The nanobody covers a mostly helical surface, where charged and nonpolar side chains mingle, on an RNA polymerase sigma-70 region 2 domain-containing protein from unclassified Gemmatimonadota. Nothing here has been assayed: every structure and every effect on binding is a model's prediction.

The target, possibly a single domain of the protein: MIERLVQHDSTALVELERRHRGSLYAQAYGILMDSNLAERVVRDVFAQLWYAAARFVGSSTPLRSLRAMATELARAELALRDVRMPRR

The starting nanobody: EVQLVESGGGLVQAGGSLRLSCAASGSLLNVLVLGWYRQAPGKQRVVVASILSSGRTGYSNSVKGRFTISRDNAKNTVYLQMNSLKPEDTAVYYCWLRLFGGAEYWGQGTQVTVSS

Predicted starting complex, target first:
Amino acid sequence: MIERLVQHDSTALVELERRHRGSLYAQAYGILMDSNLAERVVRDVFAQLWYAAARFVGSSTPLRSLRAMATELARAELALRDVRMPRR
Amino acid sequence: EVQLVESGGGLVQAGGSLRLSCAASGSLLNVLVLGWYRQAPGKQRVVVASILSSGRTGYSNSVKGRFTISRDNAKNTVYLQMNSLKPEDTAVYYCWLRLFGGAEYWGQGTQVTVSS
């Protein structure tokens, strides 16, 4: 699947999105409590996957990587609302 | 590893403008957030502006409407356009980024001085 994304096979992206979108949305929503921001996070996860797929080659648990990315993006969205450093 | 080099600082009169640039030595493909921080004499380093991987931006209240953060991915460069400058904006300005996975990198800073 990931190897097909490295080759820019868009049907692989559609399959991954259909498979994982719901759980990624739920995870982002749990952090953000905001449906619009949660949808933007999910969209950015798949954009990152599309343009940086080589980063995920050889991953045995691609869902864990997608969930980690969603968490980082959701936390970055929270920090943007506060305009505070993520680093403390 | 990413190295960040700021430029564009200097002396400017109140009401003037400056554009800061931050050149990254490495790929920005894995960047979660980029930002500009500033540190005034005797003060803590504070956030001025941030831009996320999605392109969404955020600004501190003190600079909203006057400063604009942007990025050029083809040049691996982040900008801060600073308009309507005030003496209170006098500080060392730092470029900063965080990668997915948590690694952070800082530039060495560029001095901005706004005279009254």
């Amino acid at each position: 699947m990931i190897e097909r994304l490295v080759q820019h096979d868009s049907t692989a992206l559609v399959e991954l999105e259909r498979r994982h979108r719901g759980s990624l949305y739920a995870q982002a929503y749990g952090i953000l409590m905001d449906s619009n921001l949660a949808e933007r996070v999910v969209r950015d996860v798949f954009a990152q996957l599309w343009y940086a797929a080589a980063r995920f080659v050889g991953s045995s648990t691609p869902l864990r990587s997608l969930r980690a990315m969603a968490t980082e993006l959701a936390r970055a969205e929270l920090a943007l609302r506060d305009v505070r450093m993520p680093r403390r | 590893e990413v190295q960040l080099v700021e430029s564009g600082g200097g002396l400017v009169q109140a009401g003037g403008s400056l554009r800061l640039s931050c050149a990254a030595s490495g790929s920005l493909l894995n960047v979660l957030v980029l930002g500009w921080y500033r540190q005034a004499p005797g003060k803590q380093r504070v956030v001025v502006a941030s831009i996320l991987s999605s392109g969404r931006t955020g600004y501190s209240n003190s600079v909203k409407g006057r400063f604009t953060i942007s990025r050029d991915n083809a040049k691996n460069t982040v900008y801060l356009q600073m308009n309507s400058l005030k003496p209170e904006d006098t500080a060392v300005y730092y470029c900063w980024l965080r990668l997915f996975g948590g690694a952070e990198y800082w530039g060495q800073g560029t001095q901005v001085t706004v005279s009254s």

Numbering is sequential along each chain and follows no antibody scheme. Each mutant is made from the running best, initially the starting nanobody, and compared with it.

The first mutant combines L to I at position 32, Y to K at position 59 and F to Y at position 100. In CDR1, L32 rests on target E72, L73 and A76; in CDR2, Y59 grazes target V83; in CDR3, F100 lies against target Q48, R55, M69, E72 and L73. With these changes, predicted binding gets much worse. I32 loses target A76, and binder R56 stops packing against target E77, but no single change can be blamed.

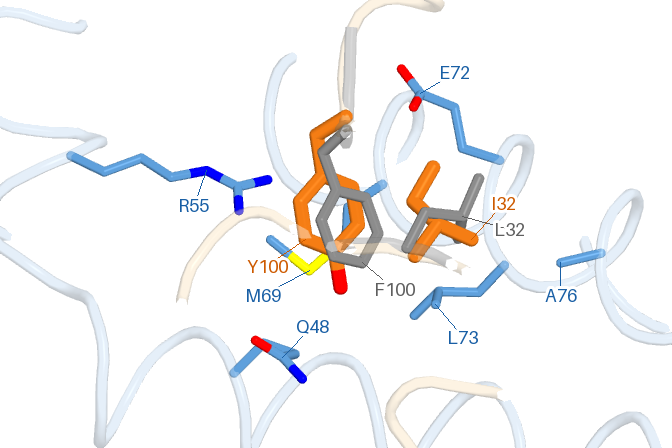
F to Y at position 100 and L to I at position 32, with old side chains gray, new ones orange and target residues, including M69, L73 and A76, blue. Here and below, any dashes link polar atoms that lie close in one sampled model; the text goes by what most predictions agree on, which may be fewer bonds.

R to K at position 56 alters a CDR2 arginine that forms a salt bridge with target E77 and touches target R40 and L80. Predicted affinity after this change is greatly reduced. The mutant cannot be placed reliably on the target. Since lysine keeps the charge, arginine's reach or broad guanidinium group may matter.

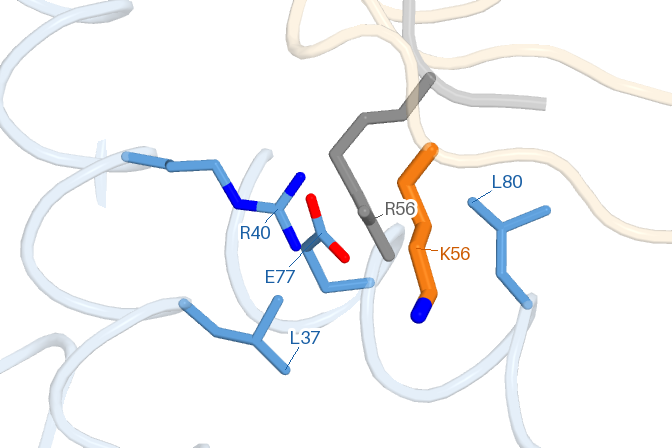
R to K at position 56, with target R40, E77 and L80.

G to W at position 58 replaces a CDR2 glycine that skims target L80 and V83. The mutant's affinity is estimated to be lower than that of the running best. Tryptophan packs against both residues, so the contacts do not explain the loss.

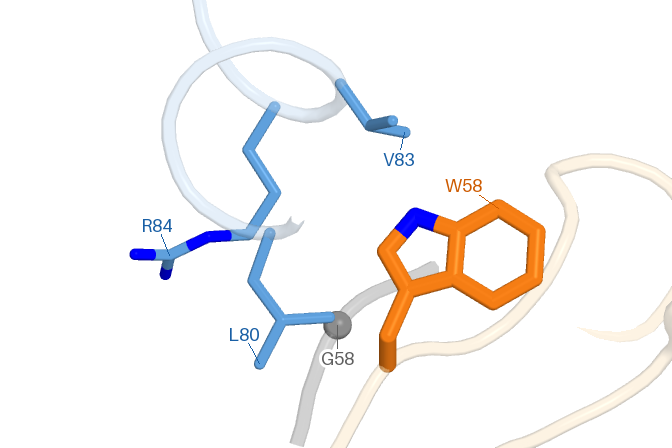
G to W at position 58, with target L80, V83 and R84.

L to R at position 29 changes a CDR1 residue in faint contact with target Q48. Predicted binding stays about where it was, and the change is not kept. Arginine only brushes target Q48 and Y51, suggesting a peripheral position.

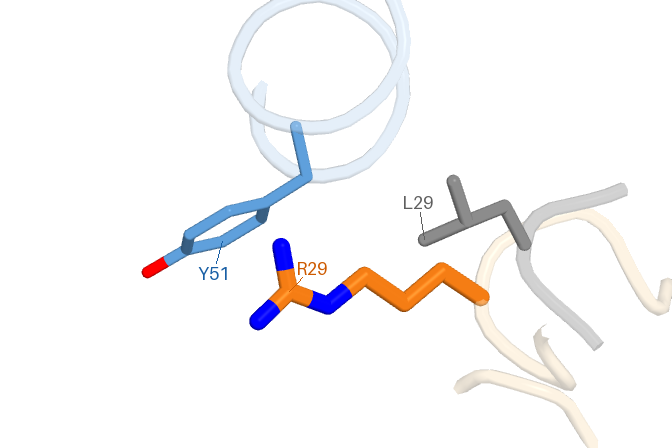
L to R at position 29, with target Y51.

N to L at position 30 removes a CDR1 amide that lies against target R55 and hydrogen-bonds to it. Modelled affinity is improved, and this mutant becomes the running best. Leucine gives up the hydrogen bond but nestles against target A52, R55 and F56, while binder R56 gains target L37. Covering nonpolar surface probably outweighs the lost bond.

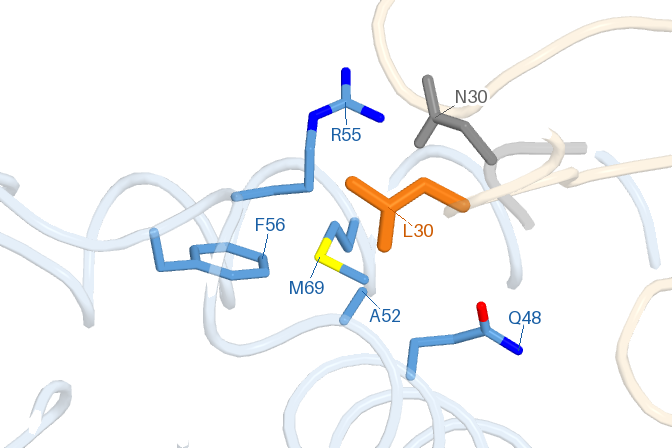
N to L at position 30, with target A52, R55 and F56.

S to T at position 54 adds a methyl group to a CDR2 residue that touches target D44 and hydrogen-bonds to target E77. Affinity is estimated to be higher than that of the running best, and the change is carried forward. Threonine keeps those contacts, adding packing against target L73 and E77 and a backbone hydrogen bond to target R40. The methyl seems to fill space without sacrificing the hydroxyl's bond.

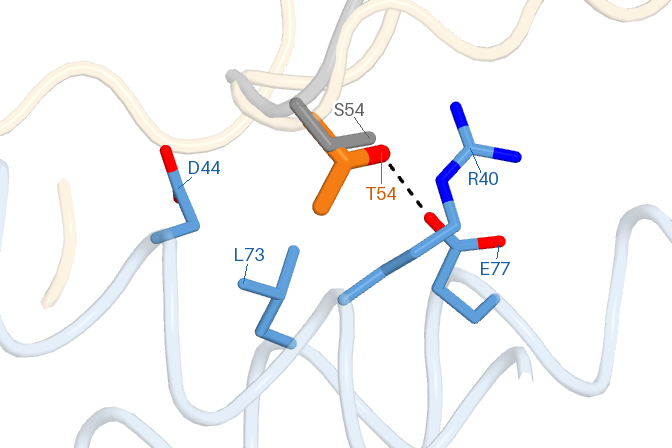
S to T at position 54, with target R40, D44, L73 and E77.

The next mutant joins V to E at position 33, L to K at position 99 and G to Y at position 101. V33 in CDR1 and L99 in CDR3 have no lasting target contact, while the backbone of binder G101 hydrogen-bonds to target E72. Predicted binding gets better, and all three changes enter the running best. E33 forms a salt bridge with target R87, and K99 grazes target E72. Y101 retains the backbone bond, leans on target M69 and hydrogen-bonds to the backbone of target S65. Hydrogen bonds also appear from the binder's V31 backbone to target Q48 and from binder S50 to target R87. Charge pairing and aromatic packing may both help, but their shares cannot be separated.

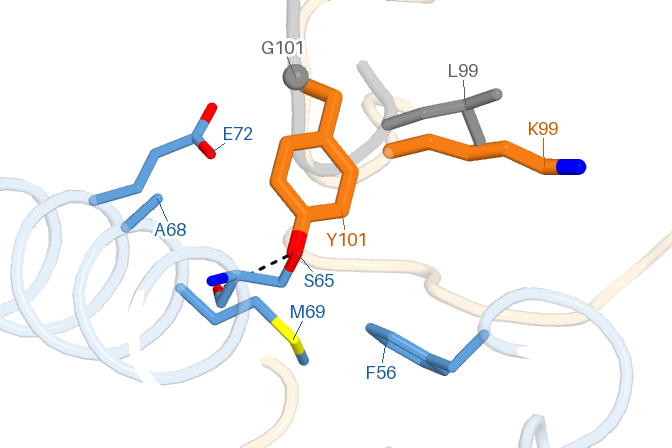
G to Y at position 101 and L to K at position 99, with target S65, M69 and E72.

L to S at position 30, L to W at position 52 and G to E at position 58 come together. L30 contacts target A52, R55 and F56; L52, in CDR2, covers target A76, E77 and L80; G58 skims target L80 and M85. Computed affinity is greatly reduced. No dependable structure of the complex emerges, so lost packing and crowding remain conjectures.

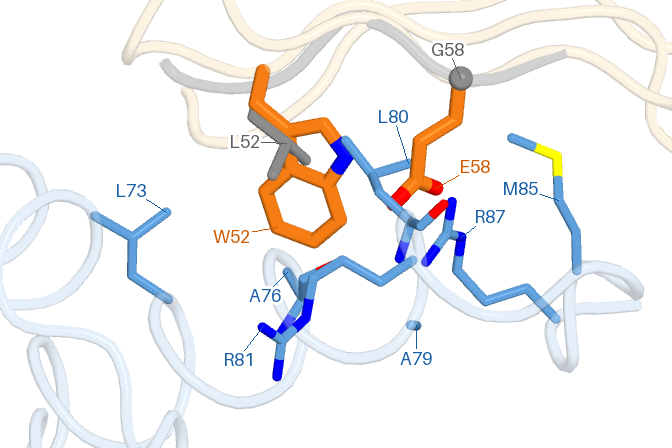
L to W at position 52 and G to E at position 58, laid onto the earlier design's pose, with target A76, L80 and M85.

L to Y at position 30 puts an aromatic ring where leucine meets target A52, R55 and F56. Affinity is estimated to be far below that of the running best. Tyrosine reaches target Y51, bonding to its backbone, but leaves target F56, and the salt bridge from binder E33 to target R87 disappears. The ring may be too large for leucine's place.

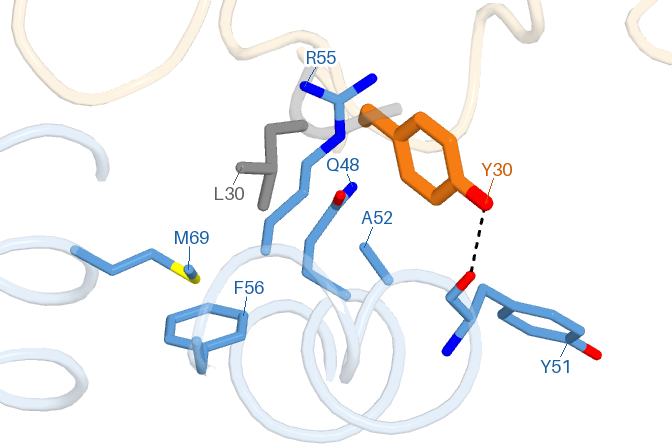
L to Y at position 30, with target Y51, A52, R55 and F56.

L to R at position 30 introduces a charge at the same contact with target A52, R55 and F56. Predicted binding gets much worse. The packing vanishes and arginine sits near target R55, where like charges probably repel.

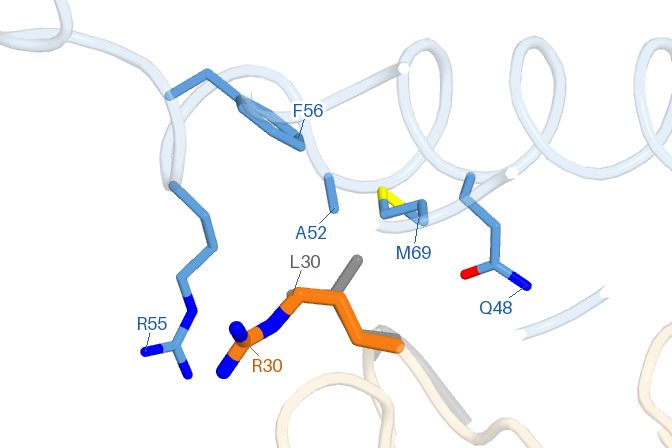
L to R at position 30, with target A52, R55 and F56.

S to Q at position 53 lengthens a CDR2 side chain that hydrogen-bonds to target D44. Expected affinity is reduced. Glutamine touches that aspartate without bonding, suggesting that the short hydroxyl is better placed.

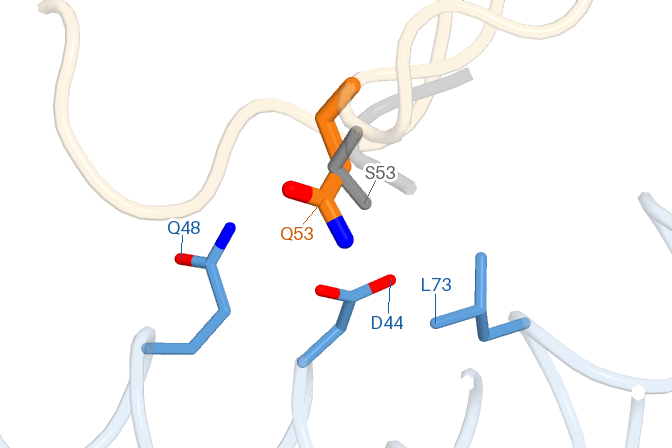
S to Q at position 53, with target D44, Q48 and L73.

L to Q at position 52 substitutes an amide for the leucine covering target A76, E77 and L80. The mutant's estimated affinity is lower than that of the running best. Glutamine loses target E77, and binder E33 and S50 lose their bonds to target R87. A polar group probably suits this largely nonpolar patch less well.

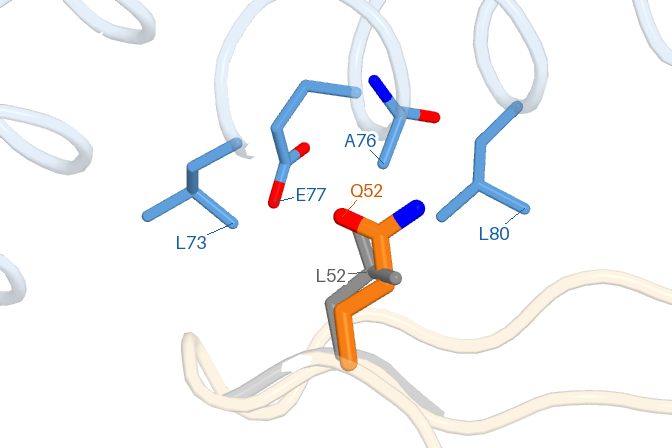
L to Q at position 52, with target A76, E77 and L80.

F to W at position 100 enlarges the ring lying against target Q48, M69, E72 and L73. Modelled binding gets worse. Tryptophan keeps these neighbours and bonds to the backbone of target M69, while binder R98 pairs with target E72. However, binder L30 loses target F56, and the hydrogen bonds to target Q48 and R87 go, so the larger ring may shift the other loops.

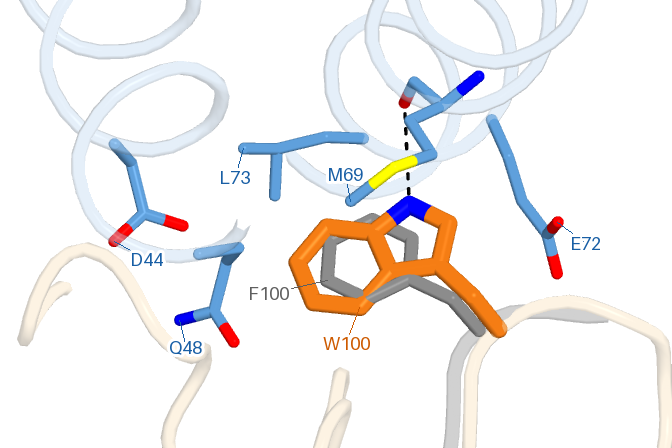
F to W at position 100, with target Q48, M69, E72 and L73.

Y to L at position 59 replaces a ring that only brushes target M85. Predicted affinity is essentially unchanged, and the running best stands. Leucine brushes target V83 instead, consistent with a position at the interface's edge.

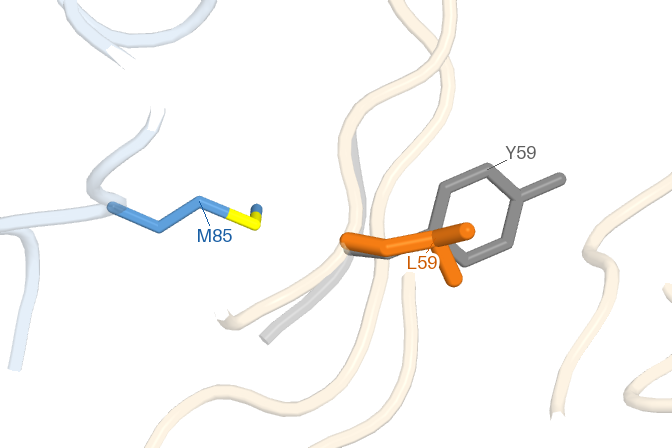
Y to L at position 59, with target M85.

G to H at position 58 adds a side chain where glycine skims target L80 and M85. Affinity is estimated to fall below that of the running best. Histidine packs against target L80, but binder S50 loses its bond to target R87. Taken with tryptophan's result, this suggests that glycine's small size or backbone freedom matters.

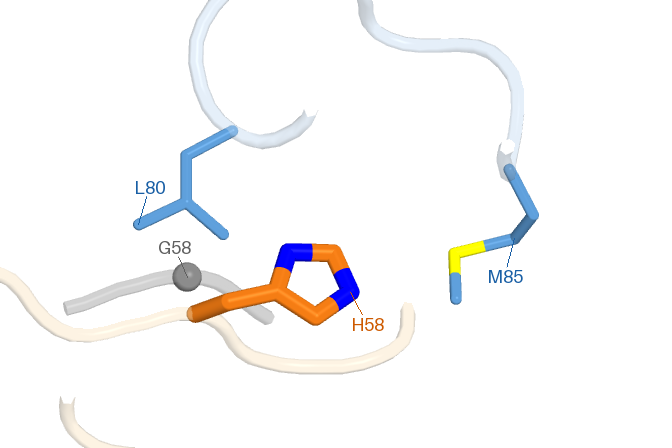
G to H at position 58, with target L80 and M85.

Another mutant combines L to G at position 52, T to S at position 54 and Y to W at position 59. L52 covers target A76, E77 and L80; T54 touches target D44 and L73 and bonds to target E77; Y59 grazes target M85. Predicted binding gets much worse. Glycine makes no stable contact, serine keeps its bond but trades its packing partners for target R40, and tryptophan remains marginal. Lost CDR2 packing is a plausible cause, though the changes are not separated here.

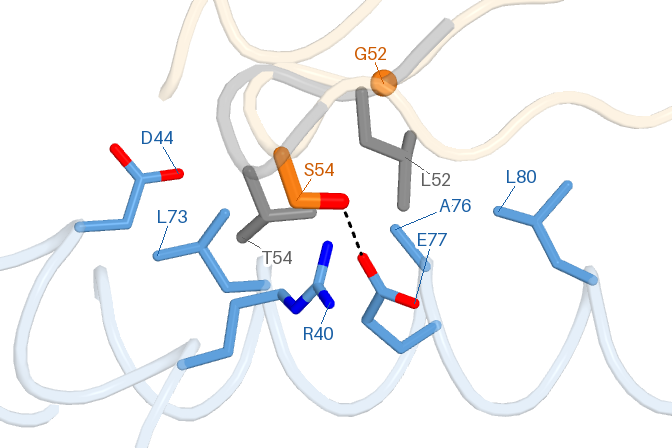
T to S at position 54 and L to G at position 52, with target D44, L73, E77 and L80.

L to F at position 32 enlarges a residue resting on target E72 and L73. Computed affinity is about unchanged, so leucine stays. Phenylalanine adds target A76, a gain perhaps offset by the lost bond between binder S50 and target R87.

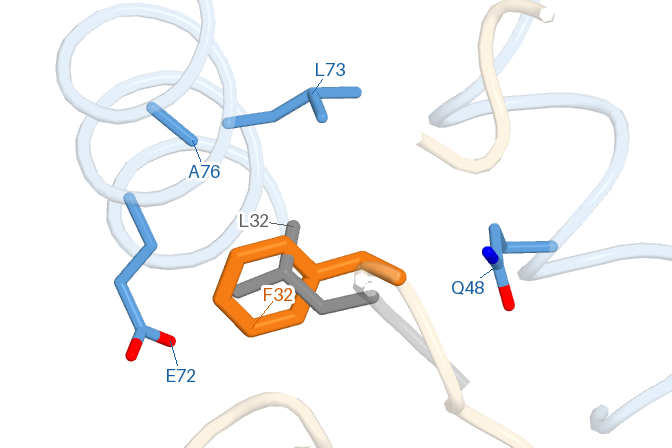
L to F at position 32, with target E72, L73 and A76.

L to F at position 30 brings a nonpolar ring to leucine's contact with target A52, R55 and F56. Estimated affinity is far lower than that of the running best. Phenylalanine touches target Q48, A52 and M69 instead, and the bonds to target R87 are lost. Shape, as well as hydrophobicity, appears to count here.

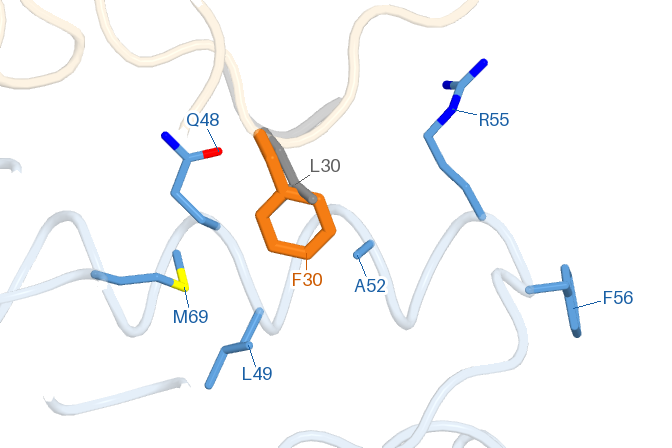
L to F at position 30, with target Q48, A52, F56 and M69.

V to Y at position 31 changes a CDR1 residue whose backbone bonds to target Q48. Predicted binding gets worse. That bond survives and the ring gains no contact. Binder S50 loses its bond to target R87, but the local contacts offer no explanation.

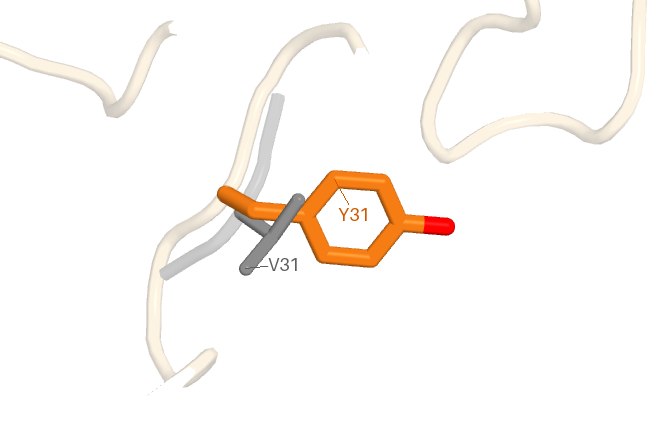
V to Y at position 31, with no target residue near enough to be drawn.

The overall best design carries L30, E33, T54, K99 and Y101. Its interface is modelled with confidence, and it is predicted to bind far better than the starting nanobody.

Its sequence: EVQLVESGGGLVQAGGSLRLSCAASGSLLLVLELGWYRQAPGKQRVVVASILSTGRTGYSNSVKGRFTISRDNAKNTVYLQMNSLKPEDTAVYYCWLRKFYGAEYWGQGTQVTVSS

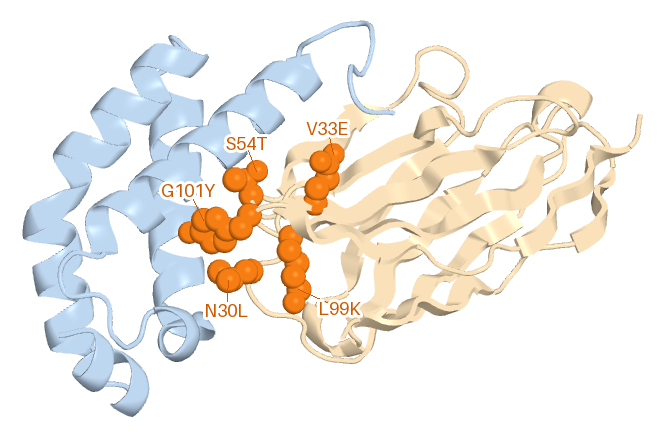
The whole final complex, with the target pale blue, the binder pale orange and side chains that differ from the start as orange spheres.

For this target, the predictions favor closely fitted nonpolar side chains on the helices: leucine at position 30 against target A52, R55 and F56, leucine at position 52 over target A76 and L80, and phenylalanine at position 100 against target M69 and L73. Beside these, they favor short hydroxyl side chains, with binder S53 bonding to target D44 and binder T54 to target E77, and arginine at position 56 to pair with that same glutamate. Glutamate at position 33 facing target R87 and tyrosine at position 101 facing target S65 and M69 are supported only as a set with binder K99.

The predictions tolerate arginine at position 29, phenylalanine at 32 and leucine at 59 without rewarding them. They argue against rings or positive charge at position 30, glutamine at 52 or 53, lysine at 56, and added bulk at 31, 58 or 100. An extra contact often comes with losses elsewhere, so the favored side chain tends to be one that fits its own site and leaves the rest of the interface intact.